# Mutations in an Antibody Fv against an AraC/XylS-Type Domain

The target was the HTH araC/xylS-type domain-containing protein from Verrucomicrobiota bacterium.

Target sequence: MSPKNYINAMRLNGVHKQLRGAQPGQIRVADAANNWGFWHMGQFAADYRKLFGENPSATLGCNAQPCKPTCPFRSKCLICRA

Starting antibody, heavy and light variable domains: VH: QVQLVQSGAEVKKPGSSVKVSCKASGGSIADHVISWVRQAPGQGLEWMGWILLVIDGDNYAQKFQGRVIITADESSNTAYMELNSLKSEDTAVYYCAKDMDVDDDGDDDDTGGAIDIWGQGTMVTVSS VL: DIVLTQTPLSLPVSLGDQASISCRSSQSSLHSDGKIYLHWYLQKPGQSPKLLIYKNSIRFSGVPDRFSGSGSGTDFTLKISRVEAEDLGVYFCSQASRSNLTTFGAGTKLELK

The predicted pose of the binder on its target:
Amino acid sequence: MSPKNYINAMRLNGVHKQLRGAQPGQIRVADAANNWGFWHMGQFAADYRKLFGENPSATLGCNAQPCKPTCPFRSKCLICRA
Amino acid sequence: QVQLVQSGAEVKKPGSSVKVSCKASGGSIADHVISWVRQAPGQGLEWMGWILLVIDGDNYAQKFQGRVIITADESSNTAYMELNSLKSEDTAVYYCAKDMDVDDDGDDDDTGGAIDIWGQGTMVTVSS
Amino acid sequence: DIVLTQTPLSLPVSLGDQASISCRSSQSSLHSDGKIYLHWYLQKPGQSPKLLIYKNSIRFSGVPDRFSGSGSGTDFTLKISRVEAEDLGVYFCSQASRSNLTTFGAGTKLELK
Repeated sequence: MSPKNYINAMRLNGVHKQLRGAQPGQIRVADAANNWGFWHMGQFAADYRKLFGENPSATLGCNAQPCKPTCPFRSKCLICRA
Repeated sequence: QVQLVQSGAEVKKPGSSVKVSCKASGGSIADHVISWVRQAPGQGLEWMGWILLVIDGDNYAQKFQGRVIITADESSNTAYMELNSLKSEDTAVYYCAKDMDVDDDGDDDDTGGAIDIWGQGTMVTVSS
Repeated sequence: DIVLTQTPLSLPVSLGDQASISCRSSQSSLHSDGKIYLHWYLQKPGQSPKLLIYKNSIRFSGVPDRFSGSGSGTDFTLKISRVEAEDLGVYFCSQASRSNLTTFGAGTKLELK
């Protein structure tokens, strides 16, 4: 693993934690990414998906909708597992 | 081999709206930053904004805030730019464009937001 | 807001000449982790822009090696070692900053004398 990849992984984990902890409407994904030093959104989204196996909007979307039949992120929503 | 094909030329009256479509083929529009850039006759390139579905994100140049709406529909693989309250200075060619594909070979260098694929452009003429 | 200043705005050449186009970014980024990633596009008459150089010096796929980009800090240069007829058109520099906020230079028209 290159030093750049290690640092990027640390930053991506920071974004992931921030998105998992956010309430609906508290933060935009782009703003969370900027807080952790990601400026170019296409590159960020691809790197995020590579690390976590889901898109950033999916991580945030699960916090917004508890266990509804139409929730597109239902399989990954933390609330649905409760 | 992503390609972007835009809707045809339009002639509009001042005060009306225009909605330009940008259909992707050879790849999913949802995975890419789709930007809109316009060029008035004989002028340079002017960035308007972008959309990226996988982050549920968009952003607009301040000049166009409140007048432009950028959307995308994953099922039709098409992005749209709607510009409202048209004025004669909005006469321009409107381009959609996508950012470079990310490098998957394990060295995750930032592409810097470079744009590699451009649509053919859509001429919008605003005249009374 | 970032402003990209291109010089010259018009560059008349003969075929076979070397050409040099400058772009300066108003972004102040000294000794920080933030880098200025400058890109160059060519728009030939009647065509959409096309990417030539990205991240200051990397040639895009299919771009001939007579094109080279260089620069550091806020000053960047595109060079063409021997201008060919297919190189004529308008060259734009571009930079994306936070949240893909994108800026274009005003363009440099490369044209025959």

Every structure and every change in binding described here was computed by a structure prediction model; nothing was measured in the lab.

## Heavy-chain V102S with light-chain A96M

If V102S and A96M went ahead together, the starting antibody was predicted to be outperformed as a binder of the target. The double mutant became the working design. Heavy-chain Val102, in CDR-H3, had packed on target Gln43 and Ala46; Ser102 instead formed a hydrogen bond to Gln43. Light-chain Ala96, in CDR-L3, had offered only a backbone hydrogen bond to target His40, whereas Met96 packed on Trp39 and His40. A plausible reading is that the longer, greasier methionine suited those two aromatic rings, though the mutations were not separated.

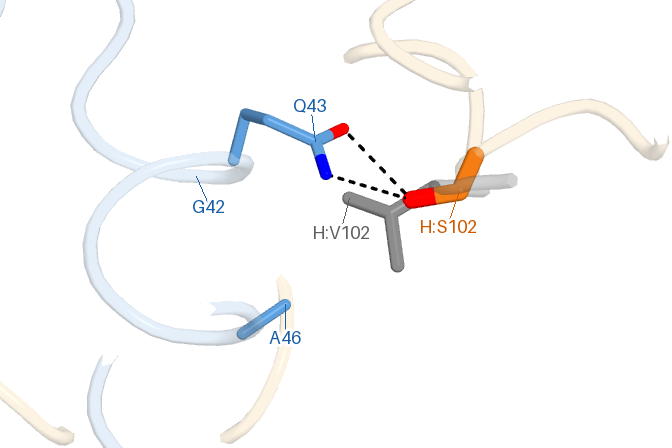
Close-up of heavy-chain V102S, with the old side chain in gray, the new one in orange and target residues Gly42, Gln43 and Ala46 in blue. These views use one predicted model apiece and draw its polar contacts as dashes; the text follows the consensus of the predictions, so the two can differ.

## Heavy-chain L52H and S102T with light-chain H31M

In the L52H, S102T and H31M mutant, the bond with the target was predicted to be far weaker than in the working design, which stayed as it was. Heavy-chain Leu52, in CDR-H2, had packed on target Met41, and Ser102 had hydrogen-bonded to Gln43. Light-chain His31, in CDR-L1, had packed on Trp39 and hydrogen-bonded to it and to the backbone of Gly37. The model could not place the mutant reliably, so its new contacts are unknown. One likely contributor was the exchange of greasy leucine for polar histidine opposite Met41.

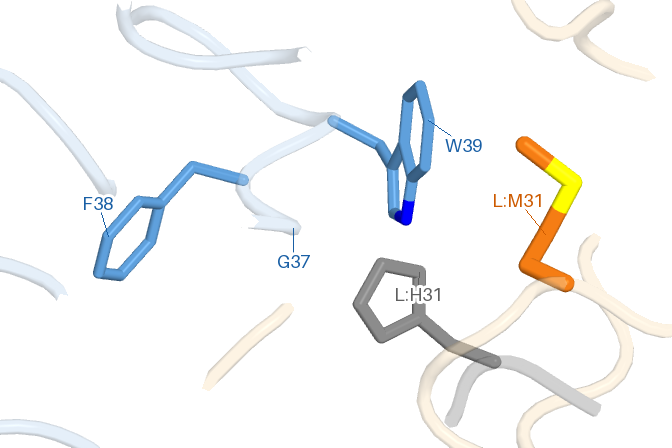
Close-up of light-chain H31M, with target residues Gly37, Phe38 and Trp39.

## Heavy-chain D56S, S102T and G113R

The engagement of the D56S, S102T and G113R mutant with the target was predicted to fade severely, and the working design was kept. Before mutation, Asp56 in CDR-H2 only grazed target Ser57, and Gly113 in CDR-H3 only grazed His40. Ser102 held the hydrogen bond to Gln43. No trustworthy placement emerged for the mutant. Since threonine keeps serine's hydroxyl, the bulk of arginine in place of glycine is perhaps the easier suspect, but the trial could not assign blame.

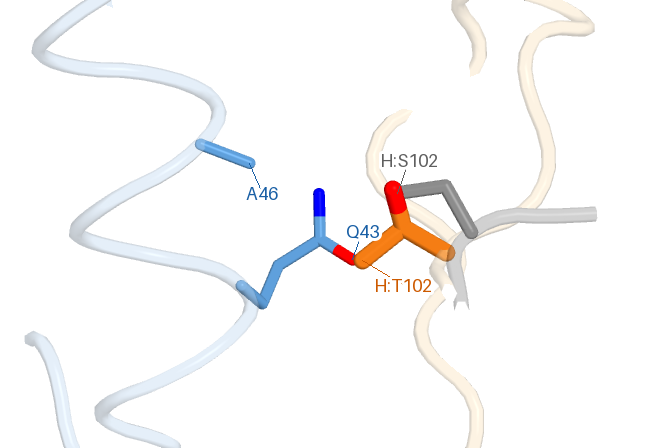
Close-up of heavy-chain S102T, with target residues Gln43 and Ala46.

## Light-chain R98D and N100D

The takeaway for R98D with N100D was that predicted binding deteriorated sharply; the working design did not change. Both positions lie in CDR-L3. Arg98 had packed on target Trp39. Asn100 had packed on His40 and Met41, shared a backbone-to-backbone hydrogen bond with Trp39, and used its side chain to hydrogen-bond to the backbone of Met41. The model gave no dependable picture of what replaced these contacts. Aspartate is much shorter than arginine, so cover over Trp39 was probably reduced, but the share owed to N100D remained open.

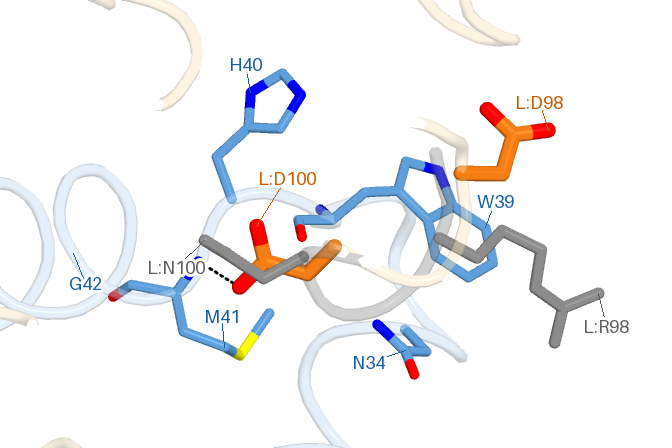
Close-up of light-chain N100D and R98D, with target residues Asn34, Trp39, His40, Met41 and Gly42.

## Heavy-chain D109F and G112Y with light-chain S32A

With D109F, G112Y and S32A, the binder was predicted to hold the target far less firmly, and the mutant was set aside. Heavy-chain Asp109, in CDR-H3, had hydrogen-bonded to target Gln43, although it also sat near the like charge of Asp47. Gly112 had made only slight contact with His40. Light-chain Ser32, in CDR-L1, had hydrogen-bonded to Arg11. The mutant's position was too uncertain to read. Phenylalanine and alanine side chains cannot form hydrogen bonds of this kind, which may explain part of the loss.

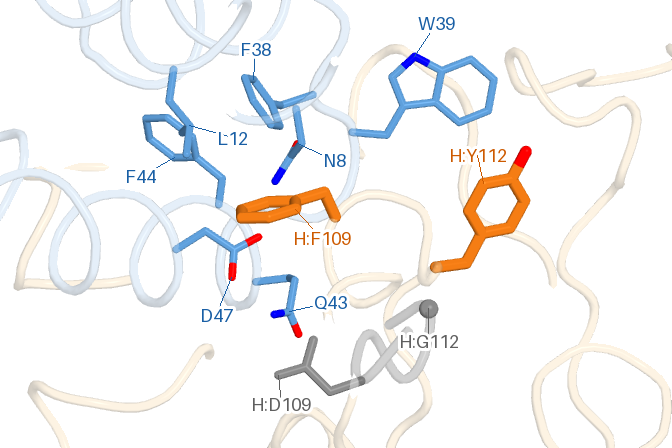
Close-up of heavy-chain D109F and G112Y, with the mutant laid onto the earlier design's pose and target residues Asn8, Leu12, Phe38, Trp39, Gln43, Phe44 and Asp47.

## Heavy-chain G57R with light-chain S32D and D33G

If G57R, S32D and D33G went ahead, the working design was predicted to be by far the better binder of the target, so it was retained. Heavy-chain Gly57, in CDR-H2, had sat at the edge of contact with target Arg28. Light-chain Ser32 had hydrogen-bonded to Arg11, and neighboring Asp33 had lightly touched that same arginine. The mutant's arrangement could not be modelled with confidence. Placing a new arginine near Arg28 invites repulsion between like charges, a reasonable but unproven explanation.

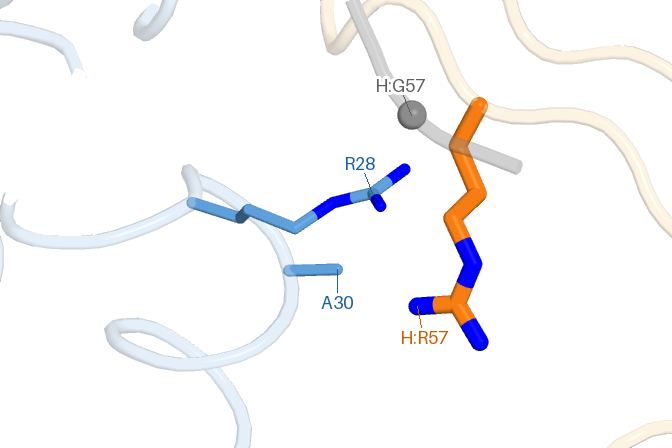
Close-up of heavy-chain G57R, with target residues Arg28 and Ala30.

## Heavy-chain D99Q with light-chain N100D

In the D99Q and N100D mutant, the bond with the target was predicted to be weaker than in the working design, which therefore stood. Heavy-chain Asp99, in CDR-H3, had hydrogen-bonded to target His40; Gln99 made no steady contact. Light-chain Asp100 kept the packing on His40 and Met41 and the side-chain hydrogen bond to Met41's backbone, but the backbone pairing with Trp39 disappeared. Elsewhere, light-chain His31 lost its bond to Gly37's backbone and Ser97 its packing on Trp39, while Tyr37 gained packing on His40. Losing aspartate's negative charge beside His40 may have mattered.

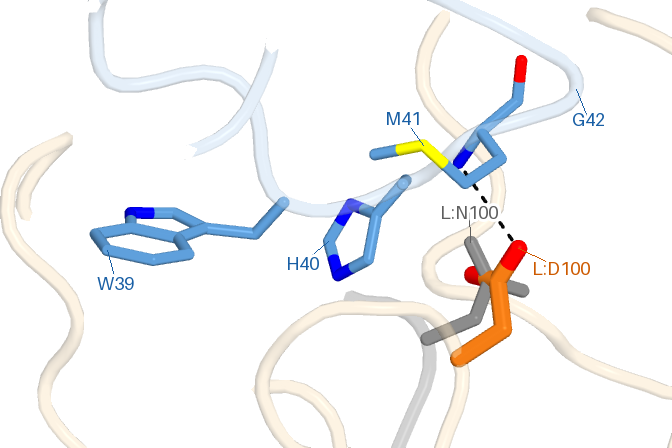
Close-up of light-chain N100D, with target residues Trp39, His40, Met41 and Gly42.

## Heavy-chain D109L with light-chain N100Y

The engagement of the D109L and N100Y mutant with the target was predicted to fade drastically, leaving the working design in place. Heavy-chain Asp109 again stood to lose its hydrogen bond to target Gln43, since leucine's side chain is nonpolar. Light-chain Asn100 had combined packing on His40 and Met41 with hydrogen bonds to Trp39 and Met41, and tyrosine is considerably larger. The model settled on no reliable pose, so neither mutation could be singled out.

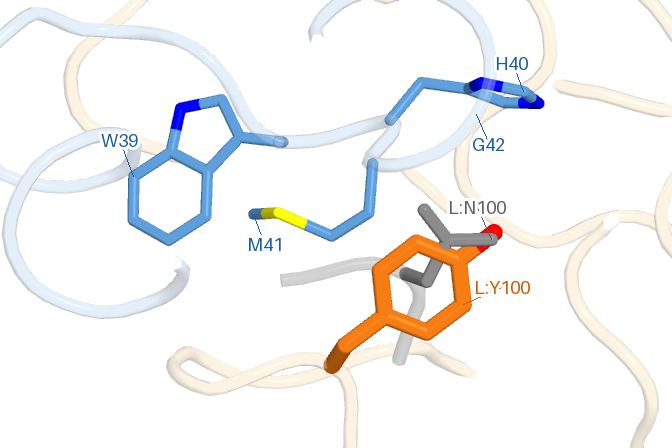
Close-up of light-chain N100Y, with target residues Trp39, His40, Met41 and Gly42.

## Heavy-chain V54L with light-chain S97Y

The takeaway for V54L with S97Y was a large predicted deterioration in binding, and the working design was unchanged. Heavy-chain Val54, in CDR-H2, had packed on target Asn55 and paired backbone to backbone with Ser57. Light-chain Ser97, in CDR-L3, had packed on Trp39. The mutant's contacts could not be determined. Both new side chains are larger than the old ones, so crowding is a possible cause.

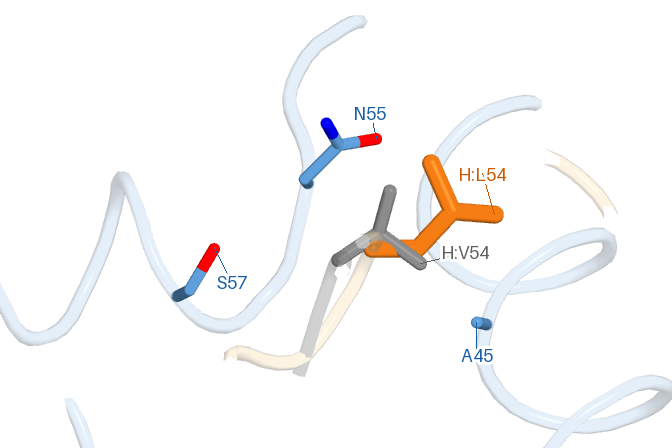
Close-up of heavy-chain V54L, with target residues Ala45, Asn55 and Ser57.

## Heavy-chain N59D with light-chain R98Y

With N59D and R98Y, the binder was predicted to hold the target about as firmly as before, so the working design was not replaced. Heavy-chain Asn59, in CDR-H2, had only brushed target Arg28; Asp59 formed a salt bridge with it, but neighboring Asp58 lost its own. Light-chain Tyr98 packed on Asn34 and Trp39, where Arg98 had packed on Trp39 alone. Against that, light-chain Ser97 lost packing on Trp39 and Asn100 lost packing on His40. The gains and losses plausibly offset each other.

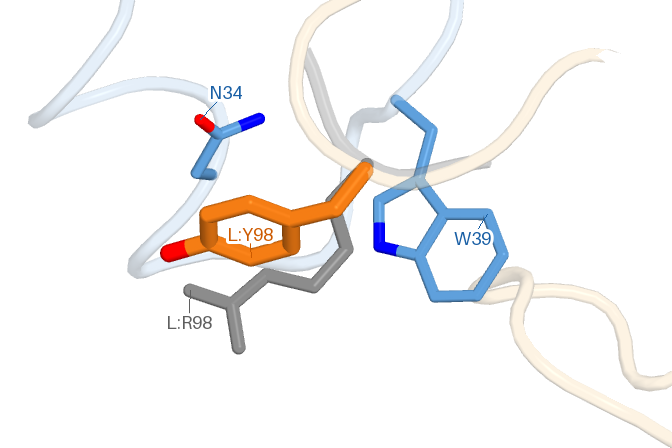
Close-up of light-chain R98Y, with target residues Asn34 and Trp39.

## Heavy-chain V54A, D101T and I115L

If V54A, D101T and I115L went ahead, the working design was predicted to be outperformed as a binder of the target. The triple mutant became the new working design. Ala54 preserved Val54's packing on target Asn55 and its backbone bonds to Ser57. In CDR-H3, Asp101 had made no steady contact, but Thr101 packed on Gly42, Gln43 and Ala46. Position 115 touched nothing before or after. Heavy-chain Asp31, in CDR-H1, gained a salt bridge with Arg49, while Asp58 lost one with Arg28, and Ser102 and Asp109 lost hydrogen bonds to Gln43. The smaller, uncharged threonine probably suited its surface better than aspartate, but the benefit belonged to the set.

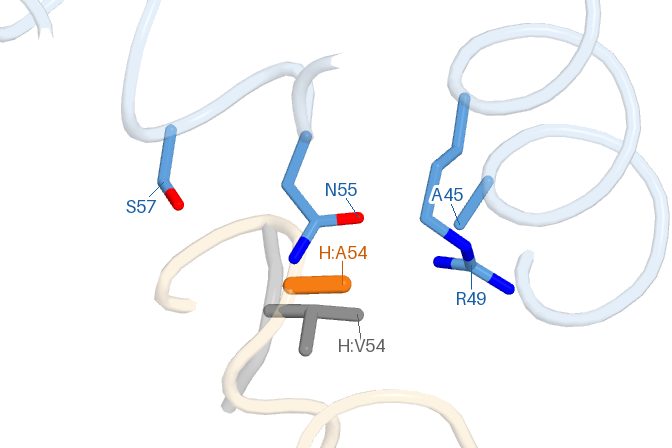
Close-up of heavy-chain V54A, with target residues Ala45, Arg49, Asn55 and Ser57.

## Heavy-chain A54I, T101N and G112T

In the A54I, T101N and G112T mutant, the bond with the target was predicted to be far weaker than in the working design, which was kept. Ala54 had packed on target Asn55 and paired with Ser57 through its backbone. Thr101 had packed on Gly42, Gln43 and Ala46, and Gly112 had lain at the margin of His40. No credible pose was available to show what changed. All three replacements are larger, so crowding could have contributed.

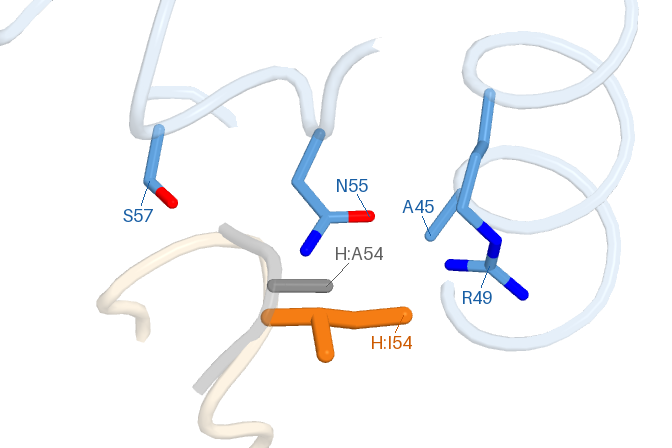
Close-up of heavy-chain A54I, with target residues Ala45, Arg49, Asn55 and Ser57.

## Heavy-chain L52V with light-chain S99D

The engagement of the L52V and S99D mutant with the target was predicted to fade, and the working design remained. Heavy-chain Leu52 had packed on target Met41; the shorter Val52 scarcely reached it. Light-chain Ser99, in CDR-L3, had hydrogen-bonded to Asn34 and paired backbone to backbone with Trp39, whereas Asp99 kept no steady contact. Valine's smaller greasy surface likely accounts for the thinner packing on Met41, though both sites lost ground.

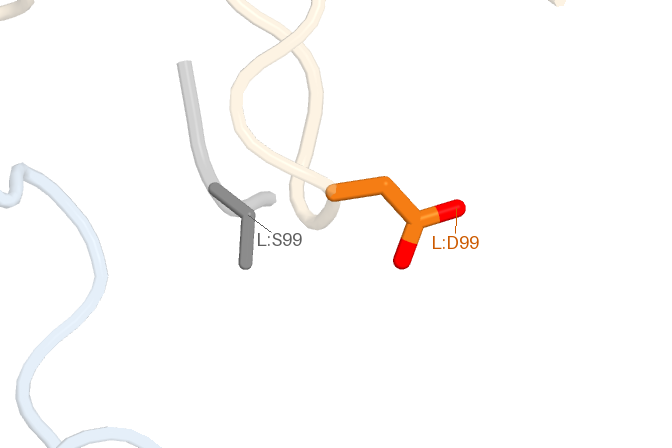
Close-up of light-chain S99D, with the old binder laid onto the new pose and no target residue close enough to be drawn.

## Light-chain S99N and N100D

The takeaway for S99N with N100D was that predicted binding improved, and the double mutant became the working design. Asn99 retained both of Ser99's interactions, the hydrogen bond to target Asn34 and the backbone pairing with Trp39. Asn100 had by then only a side-chain hydrogen bond to Met41's backbone; Asp100 bonded to the backbones of Met41 and Gly42 and packed on His40 and Met41. Heavy-chain Asp103 also gained a salt bridge with Lys50. Asparagine, polar but uncharged like serine, probably helped preserve the contacts at position 99.

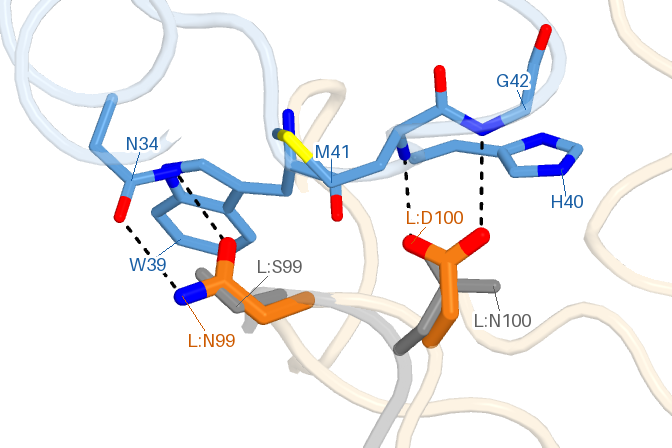
Close-up of light-chain N100D and S99N, with target residues Asn34, Trp39, His40, Met41 and Gly42.

## Heavy-chain T101K and D105L with light-chain D100G

With T101K, D105L and D100G, the binder was predicted to hold the target far less firmly, and the working design stood. Lys101 packed on target Gly42 instead of Gln43 and Ala46. Heavy-chain Asp105, in CDR-H3, had a salt bridge with Lys50 and a backbone hydrogen bond to Asn5; Leu105 merely packed on Asp47 and Lys50. Light-chain Gly100 regained backbone pairing with Trp39 but lost Asp100's contacts with His40, Met41 and Gly42. Heavy-chain Val33 gained packing on Met41, while Asp31 lost contacts with Arg49 and Asn55. Removing the negative charge opposite Lys50 was a likely cost.

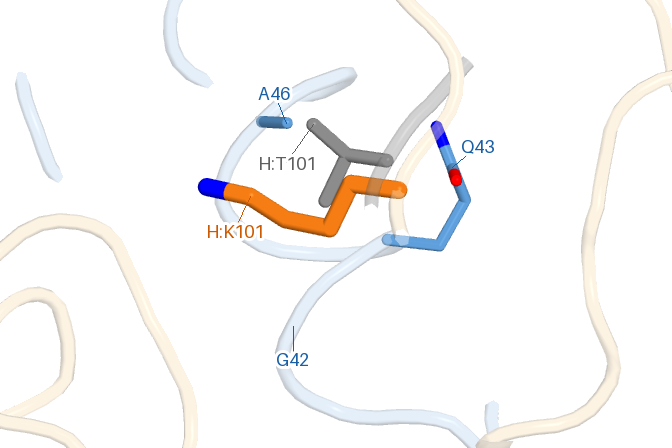
Close-up of heavy-chain T101K, with target residues Gly42, Gln43 and Ala46.

## Heavy-chain D99N and T101V

If D99N and T101V went ahead, the working design was predicted to be the better binder of the target, and it was carried forward. Heavy-chain Asp99 had hydrogen-bonded to and packed on target His40; Asn99 barely met it. Val101 still packed on Gln43 but no longer on Ala46. Asp103 lost its backbone bond to Lys50, and light-chain Asp100 lost its bond to Gly42's backbone. As with glutamine, asparagine lacks the negative charge that may favor His40.

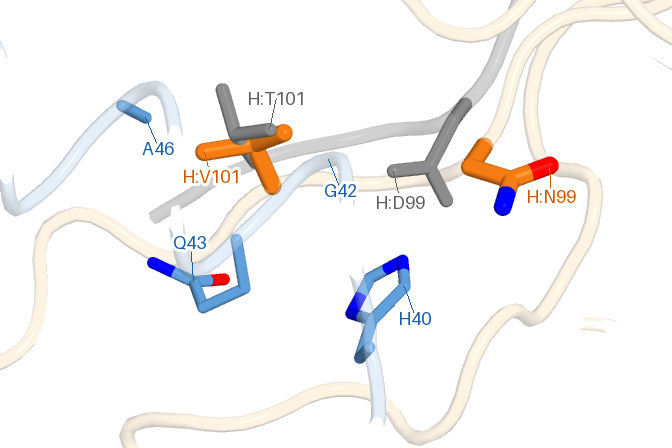
Close-up of heavy-chain T101V and D99N, with target residues His40, Gly42, Gln43 and Ala46.

## Heavy-chain D99L with light-chain M96I and R98Y

In the D99L, M96I and R98Y mutant, the bond with the target was predicted to be weaker than in the working design, which was left unaltered. Heavy-chain Leu99 gave up Asp99's contacts with target His40 and only skimmed Gly42. Light-chain Ile96 scarcely touched His40, where Met96 had packed. Tyr98 kept packing on Trp39 and added a hydrogen bond to Asn34. Asp103 lost its bonds to Lys50, and Asp105 its backbone bond to Asn5. Nonpolar leucine could not replace aspartate's polar contact, a probable part of the decline.

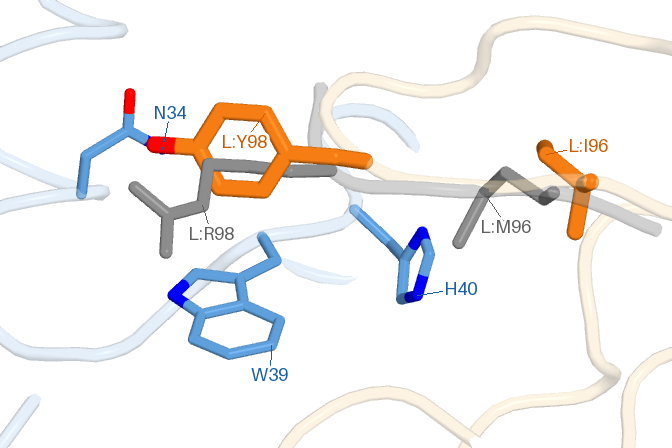
Close-up of light-chain R98Y and M96I, with target residues Asn34, Trp39 and His40.

## The final sequence

The best design overall was the S99N and N100D mutant, which also carried V102S, A96M, V54A, D101T and I115L. It was predicted to bind far better than the starting antibody.

Final antibody, heavy and light variable domains: VH: QVQLVQSGAEVKKPGSSVKVSCKASGGSIADHVISWVRQAPGQGLEWMGWILLAIDGDNYAQKFQGRVIITADESSNTAYMELNSLKSEDTAVYYCAKDMTSDDDGDDDDTGGALDIWGQGTMVTVSS VL: DIVLTQTPLSLPVSLGDQASISCRSSQSSLHSDGKIYLHWYLQKPGQSPKLLIYKNSIRFSGVPDRFSGSGSGTDFTLKISRVEAEDLGVYFCSQMSRNDLTTFGAGTKLELK

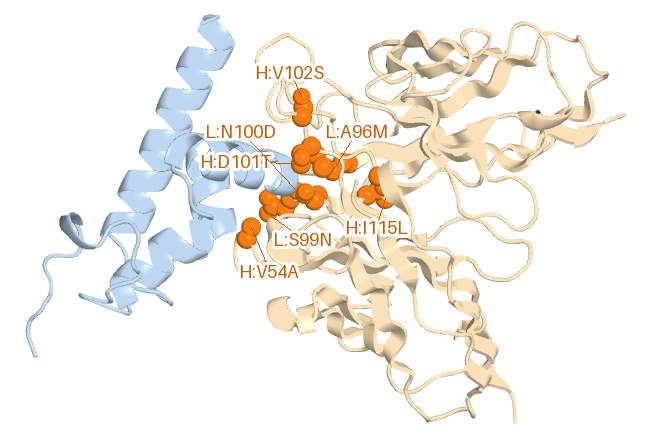
The whole final complex, with the target in pale blue, the binder in pale orange and the side chains that differ from the start shown as orange spheres.

## What this target wants from a binder

The predictions favored a greasy CDR-H2 against target Met41. Heavy-chain Leu52 packed there, and both histidine and valine at that position came in losing sets. Trp50 and Ile55 also faced Met41 but were never mutated. At position 54, small alanine appeared in a winning set, while leucine and isoleucine appeared in losing ones, so bulk there is best avoided.

CDR-H3 favored acidic side chains opposite the target's basic patches: Asp99 and Asp110 at His40, Asp103 and Asp105 at Lys50, and Asp109 at Lys4. Every tested replacement of Asp99, Asp105 or Asp109 was in a mutant predicted to be worse, always alongside other mutations. Position 101 favored threonine over the lysine, asparagine and valine tried later, again with that caveat.

In the light chain, position 96 favored methionine, long and greasy, against His40. Position 99 favored a polar, uncharged side chain facing Asn34; serine and asparagine kept that contact, but aspartate did not. Position 98 needed reach across Trp39, which arginine and tyrosine both supplied. Aspartate at position 100 depended on its companions: it lost alongside R98D and D99Q but won alongside S99N. That makes it a choice to test in context, not a rule.